Target, an alphaproteobacterial 3'-5' exoribonuclease: MKIWFDTEFLEDGKTIKLISIGMVREDGERLYMEAPEAEYLAGSDPWLKANVLPNLRGGPHIFSRDQMAAHIQIFAGPKPEFWAYYASYDWVALCQLYGRMIDLPDGFPMFVRDLQQAIMLSGRGKPPEQTHGTHDALEDALWTRDAWTWLHDSTFGGAGILTSLTGPGFKPLSADPATTATEA

Starting minibinder: QEVTASELARALANNPDFQEAYASLLKLQKERRSARRRGLELSEESTDRVFELMEQVFELYQKIRRALEAQ

A model of the two together, with the target as the first chain:
């Protein structure tokens, strides 16, 4: 089951503190949750206060970290495939709900798939711009799915990634879906 | 229709079949995590059972979610 996700977090150069998480499954189902301290964390940093705090949904979306871990595992099913855009910190934030990497649920991968890396490797142009809902974890996850769908459009094709990577001096490899550079 | 995580959590908590399957899954997962942390080998039987429970839990979850979305 493919899952596109995004998080909002406070980072201090040492730790990643989860504020919110949004997920979209390939069957269209969605999940959105906030940590109990989300309002406090988003209010403690000027940028988060301006850009993230106004988008928090509060109330029925607030769960303990253990509850968030449980709901994500149930939502994701037995063998999830996780995608995120610039995924490193999002993956750390998700994994920390379970503890160490060895504490991940059975069937969870030991790595995340980074859409930005996939775009770069494809040699394809820029993904569609996000025109609304930025810095909301669920809206950003929906955009990540849409950008993933654009990248894997059958009219573009997987042959593009091999062709883009097979410039002078390379030999073709068996490849997964194409990657395109993004405007970051 | 979008279902909130809170609405879903309540529906799951009130479903006896889901709660029974989920409790069995959590128990087995706890045993498996403990074994992994100790470097113990996990049996094929234990692995088959955990994925069977995960499939059962996931199917019940999907059914409950769809019922809520139909409201």
């Amino acid at each position: 089951m493919k899952i596109w996700f995004d998080t909002e977090f406070l980072e201090d150069g040492k730790t990643i503190k989860l504020i919110s998480i949004g997920m979209v499954r390939e069957d269209g189902e969605r999940l959105y949750m906030e940590a109990p301290e989300a309002e406090y964390l988003a209010g403690s940093d000027p940028w988060l206060k301006a850009n993230v705090l106004p988008n928090l949904r509060g109330g029925p979306h607030i769960f303990s970290r253990d509850q968030m871990a449980a709901h994500i595992q149930i939502f994701a099913g037995p063998k999830p495939e996780f995608w995120a855009y610039y995924a490193s910190y999002d993956w750390v934030a998700l994994c920390q709900l379970y503890g160490r990497m060895i504490d991940l649920p059975d069937g969870f991968p030991m790595f995340v798939r980074d859409l930005q890396q996939a775009i770069m490797l494809s040699g394809r142009g820029k993904p569609p711009e996000q025109t609304h809902g930025t810095h909301d974890a669920l809206e950003d996850a929906l955009w990540t799915r849409d950008a993933w769908t654009w990248l894997h459009d059958s009219t573009f094709g997987g042959a593009g990634i091999l062709t883009s990577l097979t410039g002078p001096g390379f030999k073709p490899l068996s490849a997964d879906p194409a990657t395109t550079a993004t405007e970051a | 229709q979008e279902v909130t995580a809170s609405e879903l959590a309540r529906a799951l908590a009130n479903n006896p079949d889901f709660q029974e399957a989920y409790a069995s899954l959590l128990k087995l997962q706890k045993e498996r995590r403990s074994a992994r942390r100790r470097g113990l080998e996990l049996s094929e039987e234990s692995t088959d059972r955990v994925f069977e429970l995960m499939e059962q839990v996931f199917e019940l979850y999907q059914k409950i979610r769809r019922a809520l979305e139909a409201q």

All structures and binding effects described here were computed, and none was tested by experiment.

## Mutant 1: Arg37 to Tyr

The first change was Arg37 to Tyr, in the binder's second helix. The arginine formed a salt bridge with target Asp103 while lying near the like-charged target Arg100. Relative to the parent, the best design so far, the change greatly weakened the predicted association.

The mutant could not be placed reliably on the target. Losing the salt bridge may have mattered in this particular parent, but there were no dependable contacts to establish a cause. Arg37 stayed.

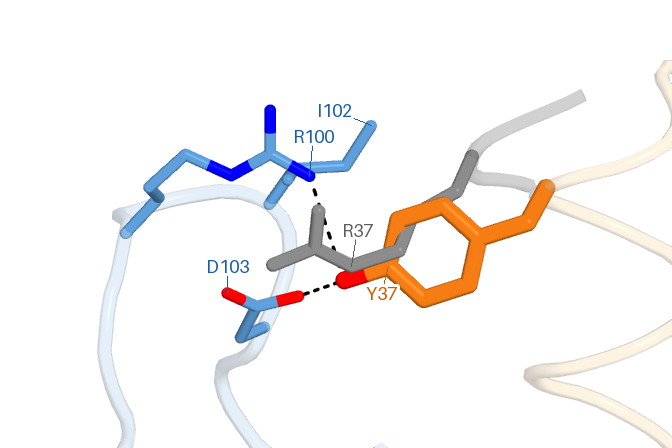
Arg37 to Tyr near target Arg100, Ile102 and Asp103, with the old side chain gray, the new one orange and target residues blue. These views use one predicted model apiece and draw its polar contacts as dashes; the text follows the consensus of the predictions, so the two can differ.

## Mutant 2: Arg65 to Glu

Arg65 to Glu reversed a charge in the third helix. The arginine lay against target Glu29, forming a salt bridge with it and a hydrogen bond to the backbone of target Arg30. The mutant's predicted affinity increased sharply.

Glu65 paired with target Arg25, despite the acidic Asp27 and Glu29 nearby. Elsewhere, binder Tyr61 gained a hydrogen bond to target His71, and binder Ala5 and Phe58 reached target Met33 and Met1, respectively, although some other contacts lapsed. The new charge pairing probably seated the binder more favorably. This mutant became the parent.

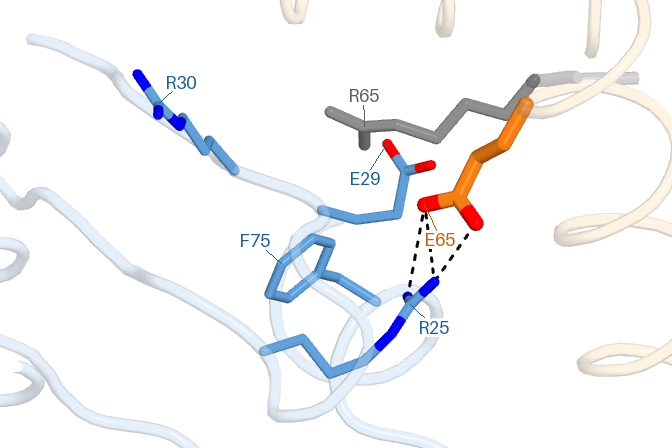
Arg65 to Glu, with target Arg25, Glu29, Arg30 and Phe75.

## Mutant 3: Positions 6, 40 and 65

This mutant combined Ser6 to Gly, Leu40 to Glu and Glu65 to Arg. Ser6, in the first helix, rested on target Pro60; Leu40, in a loop, had no lasting contact; and Glu65 paired with target Arg25. The takeaway was that modeled binding deteriorated severely.

Gly6 only grazed the target, and Glu40 stayed clear. Arg65 returned to target Glu29, and the accompanying gains of mutant 2 disappeared. That reversal was the likeliest cause, though the other changes could have contributed. None was kept.

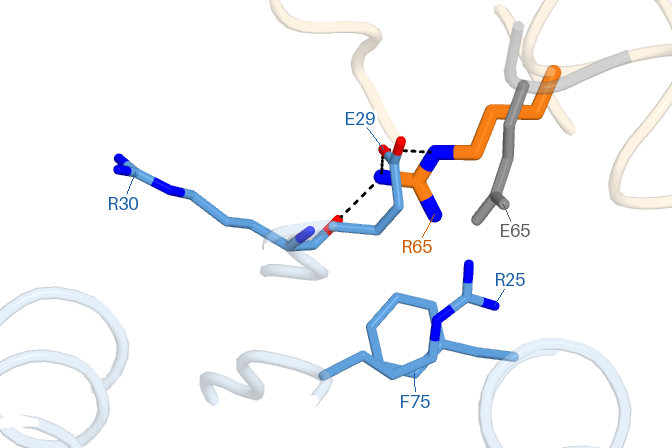
Glu65 to Arg, with target Arg25, Glu29, Arg30 and Phe75.

## Mutant 4: Val50 to Tyr

Val50 to Tyr enlarged a third-helix residue that sat against target Asp106. The mutant's affinity was estimated to be higher than the parent's.

Tyr50 kept that contact and added a hydrogen bond to target Gln73. Binder Phe51 now reached target Asp106, while binder Met54 shifted from it to Gln73 and Gly77. The aromatic ring plausibly filled this region better than valine had. Tyr50 was carried forward.

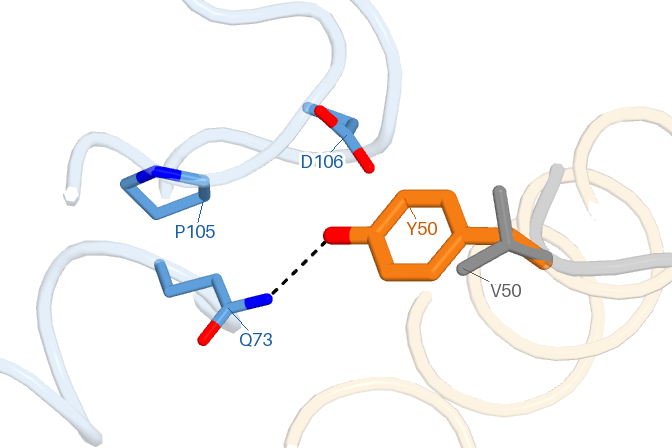
Val50 to Tyr, with target Gln73, Pro105 and Asp106.

## Mutant 5: Positions 9, 59 and 62

Ala9 to Thr, in the first helix, came with Glu59 to Gln and Gln62 to Asn, in the third. Ala9 brushed target Phe63 and His71, Glu59 had no regular partner, and Gln62 skimmed target Met1, Arg25 and Asp27. The modeled complex seemed more loosely bound.

Thr9 hydrogen-bonded to target His71 and Asn62 to target Arg25, while Gln59 remained free. However, binder Tyr61 lost its hold on His71, and binder Glu55 left target Pro78. The new bonds may have displaced better interactions, but no single change could be blamed. The parent was retained.

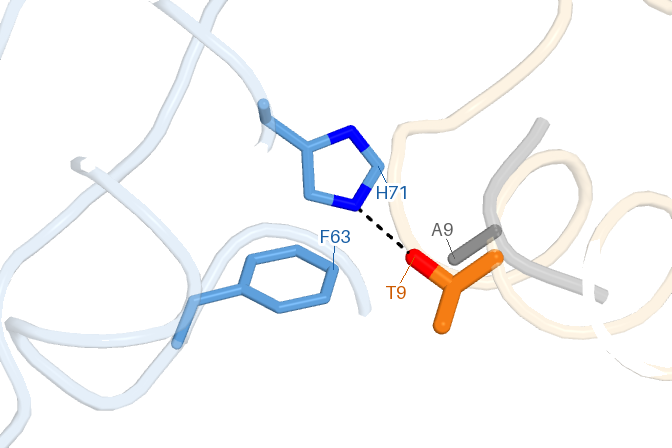
Ala9 to Thr, with target Phe63 and His71.

## Mutant 6: Positions 33, 66 and 69

The changes were Arg33 to Lys, Arg66 to Ala and Glu69 to Arg. Arg33, in the second helix, formed a salt bridge with target Asp103. Late in the third helix, Arg66 had no stable contact and Glu69 lay near the like-charged target Glu29. Together, the changes left the predicted association essentially unaltered.

Lys33 scarcely reached Asp103, Ala66 stayed off the target, and Arg69 paired with Glu29. Either the lost and gained bridges offset each other or neither mattered much. The parent stood.

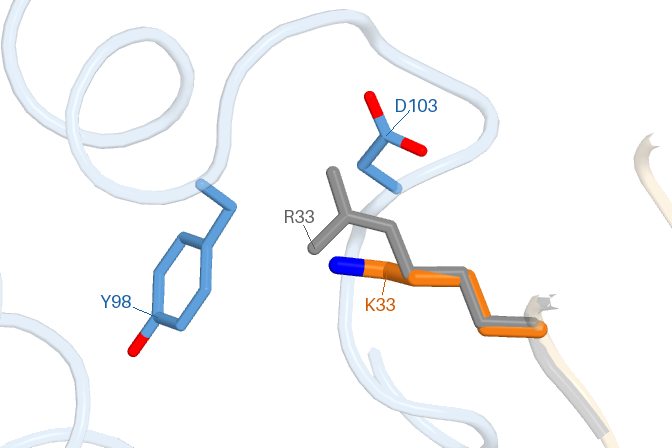
Arg33 to Lys, with target Tyr98 and Asp103.

## Mutant 7: Gln62 to Asn

Gln62 to Asn was next made alone, shortening a side chain that lightly touched target Met1, Arg25 and Asp27. Predicted affinity decreased.

Asn62 again hydrogen-bonded to target Arg25, but binder Glu65 lost its salt bridge to that arginine, and binder Glu55 again left target Pro78. The shorter amide apparently competed with a more useful partner for Arg25. Gln62 was kept.

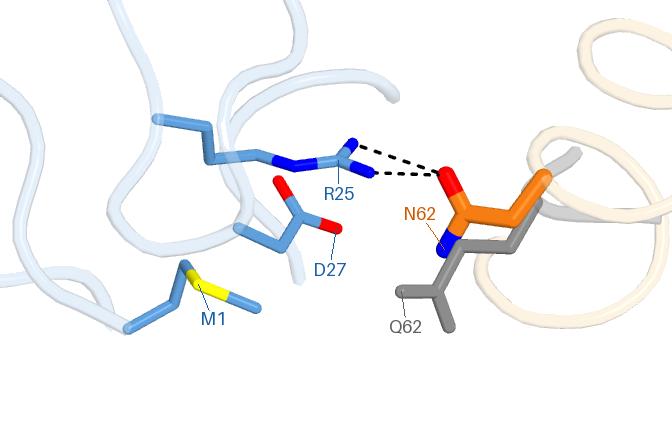
Gln62 to Asn, with target Met1, Arg25 and Asp27.

## Mutant 8: Positions 6, 12 and 37

This mutant carried Ser6 to Gly, Leu12 to Met and Arg37 to Tyr. Ser6 touched target Pro60, Leu12 in the first helix had no consistent contact, and Arg37 paired with target Asp103. Here, modeled binding improved.

Gly6 made only glancing contact, but Met12 settled against target His71 and Ile74, and binder Leu8 also reached His71. Tyr37 lay against Asp103 and hydrogen-bonded to it. The flexible methionine may have extended the nonpolar interface, although its contribution was not isolated. Tyr37 had fared very differently in mutant 1, suggesting that its effect depended on the surrounding sequence. All three changes entered the parent.

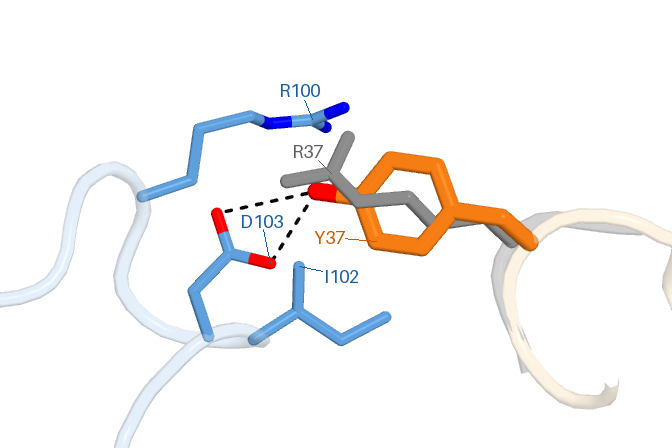
Arg37 to Tyr, with target Arg100, Ile102 and Asp103.

## Mutant 9: Val57 to Gly

Val57 to Gly removed a third-helix side chain that rested on target Ile74. Affinity was estimated to be far below the parent's.

No trustworthy binding arrangement emerged. Glycine probably left a gap in the hydrophobic cluster around Ile74, and its flexibility may also have destabilized the helix. Val57 remained.

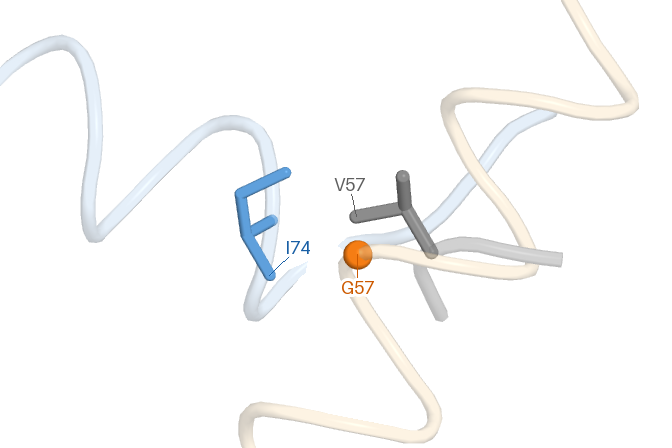
Val57 to Gly, with target Ile74.

## Mutant 10: Positions 37, 50 and 57

Tyr37 to Asn was combined with Tyr50 to Arg and Val57 to Met. The old residues contacted target Asp103, target Gln73 and Asp106, and target Ile74, respectively. The predicted complex seemed much more loosely bound.

Asn37 lost touch with the target, while Met57 still met Ile74. Arg50 formed a salt bridge with Asp106, but binder Arg36 lost its own bridge there, as did binder Arg33 with Asp103. Losing the ring at 50 or crowding position 57 could have been responsible. All three changes were discarded.

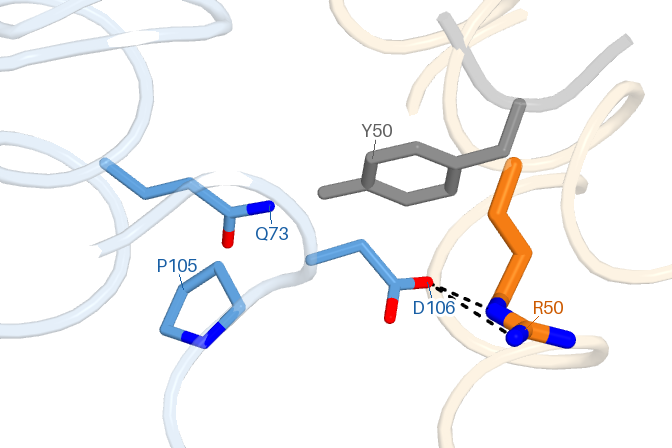
Tyr50 to Arg, with target Gln73, Pro105 and Asp106.

## Mutant 11: Glu69 to Arg

Glu69 to Arg, now alone, replaced the acid lying near target Glu29. The predicted association was about as strong as the parent's.

Arg69 turned a likely repulsion into a salt bridge. Near the helix end, water may have screened both interactions enough to make the difference negligible. The change was not adopted.

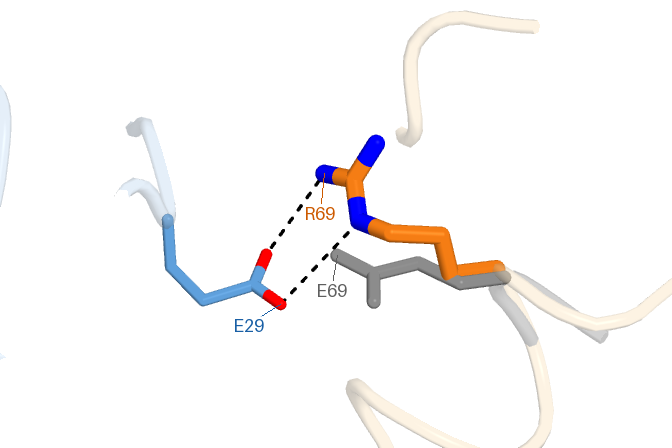
Glu69 to Arg, with target Glu29.

## Mutant 12: Tyr50 to Phe

Tyr50 to Phe removed the hydroxyl from a residue that hydrogen-bonded to target Gln73 and lay against target Asp106. Predicted affinity was maintained.

Phe50 lost the hydrogen bond but preserved the packing, suggesting that the ring supplied most of the benefit in mutant 4. The parent kept Tyr50.

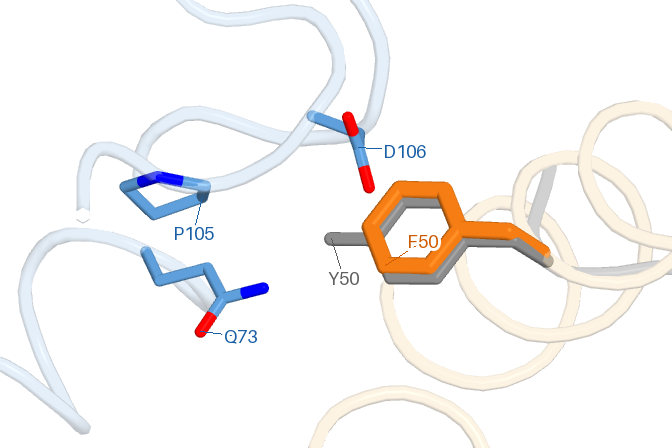
Tyr50 to Phe, with target Gln73, Pro105 and Asp106.

## Mutant 13: Positions 9, 65 and 69

Ala9 to Asp accompanied Glu65 to Arg and Glu69 to Arg. Ala9 grazed target His71, Glu65 paired with target Arg25, and both glutamates lay near target Glu29. Modeled binding deteriorated.

Asp9 met target Phe63 and hydrogen-bonded to His71, and both arginines paired with Glu29. Meanwhile, binder Leu8 and Met12 left His71, and binder Phe58 left target Met1. Giving up Glu65 probably hurt again, though Asp9 may also have disturbed the packing. The parent was unchanged.

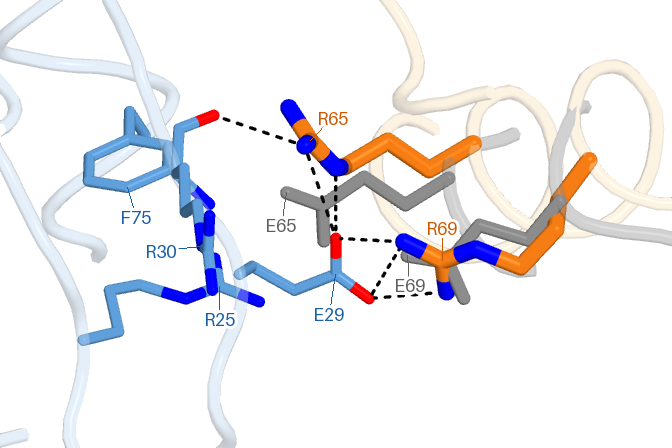
Glu65 to Arg and Glu69 to Arg, with target Arg25, Glu29, Arg30 and Phe75.

## Mutant 14: Gly6 to Ile

Gly6 to Ile added bulk where the binder only skimmed target Pro60 and Phe63. Affinity was estimated to be close to the parent's.

Ile6 nestled against both residues, but this patch apparently contributed little. Gly6 stayed.

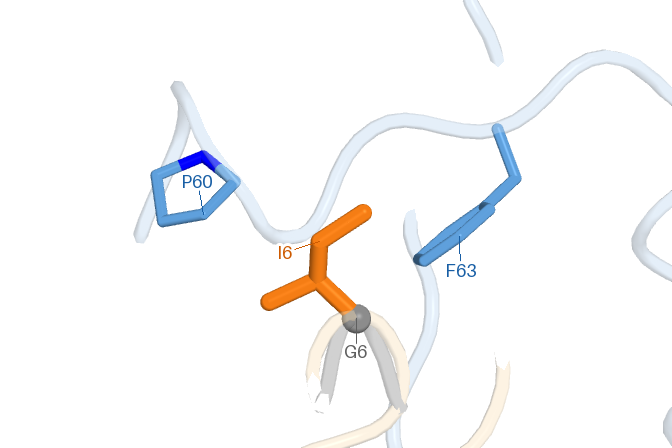
Gly6 to Ile, with target Pro60 and Phe63.

## Mutant 15: Tyr37 to Asn

Tyr37 to Asn, made alone, replaced the ring that contacted and hydrogen-bonded to target Asp103. The modeled complex seemed just as tightly bound.

Asn37 made no lasting contact, so the tyrosine appeared dispensable in this parent. That pointed toward Met12 as the source of the gain in mutant 8, and toward positions 50 and 57 for the loss in mutant 10. The change was not kept.

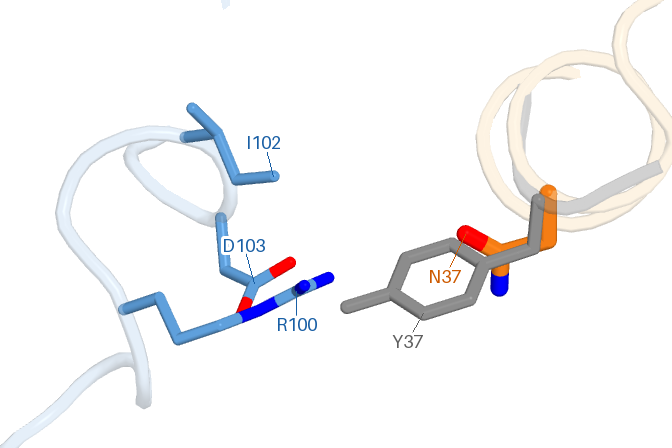
Tyr37 to Asn, with target Arg100, Ile102 and Asp103.

## What the predictions favored

Mutant 8 was the best design overall, with far stronger predicted binding than the start. It carried Ser6 to Gly, Leu12 to Met, Arg37 to Tyr, Val50 to Tyr and Arg65 to Glu.

Final sequence: QEVTAGELARAMANNPDFQEAYASLLKLQKERRSARYRGLELSEESTDRYFELMEQVFELYQKIERALEAQ

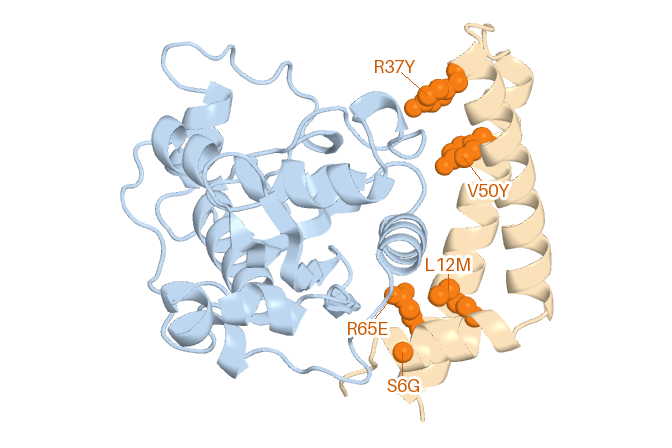
The final complex, with the target pale blue, the binder pale orange and side chains that differ from the start as orange spheres.

The predictions favored nonpolar and aromatic side chains around target His71, Ile74 and Phe75, supplied by binder Leu8, Met12, Phe18, Tyr22, Val57 and Tyr61. Binder Phe51, Met54 and Phe58 extended the interface around target Pro78, and binder Arg32, Arg33 and Arg36 faced the acidic target Asp103 and Asp106, though most of these residues were never varied. The clearest preferences were for glutamate at binder position 65, opposite target Arg25, and an aromatic ring at 50, beside target Asp106. Binder positions 6, 37 and 69 tolerated quite different side chains in the final parent.

The models argued against glycine at 57, asparagine at 62 and arginine at 65. Polar residues at 9 and arginine at 50 were also suspect, although they appeared only in combinations. An added hydrogen bond or salt bridge was best avoided when it cost the binder its established packing or the pairing with target Arg25.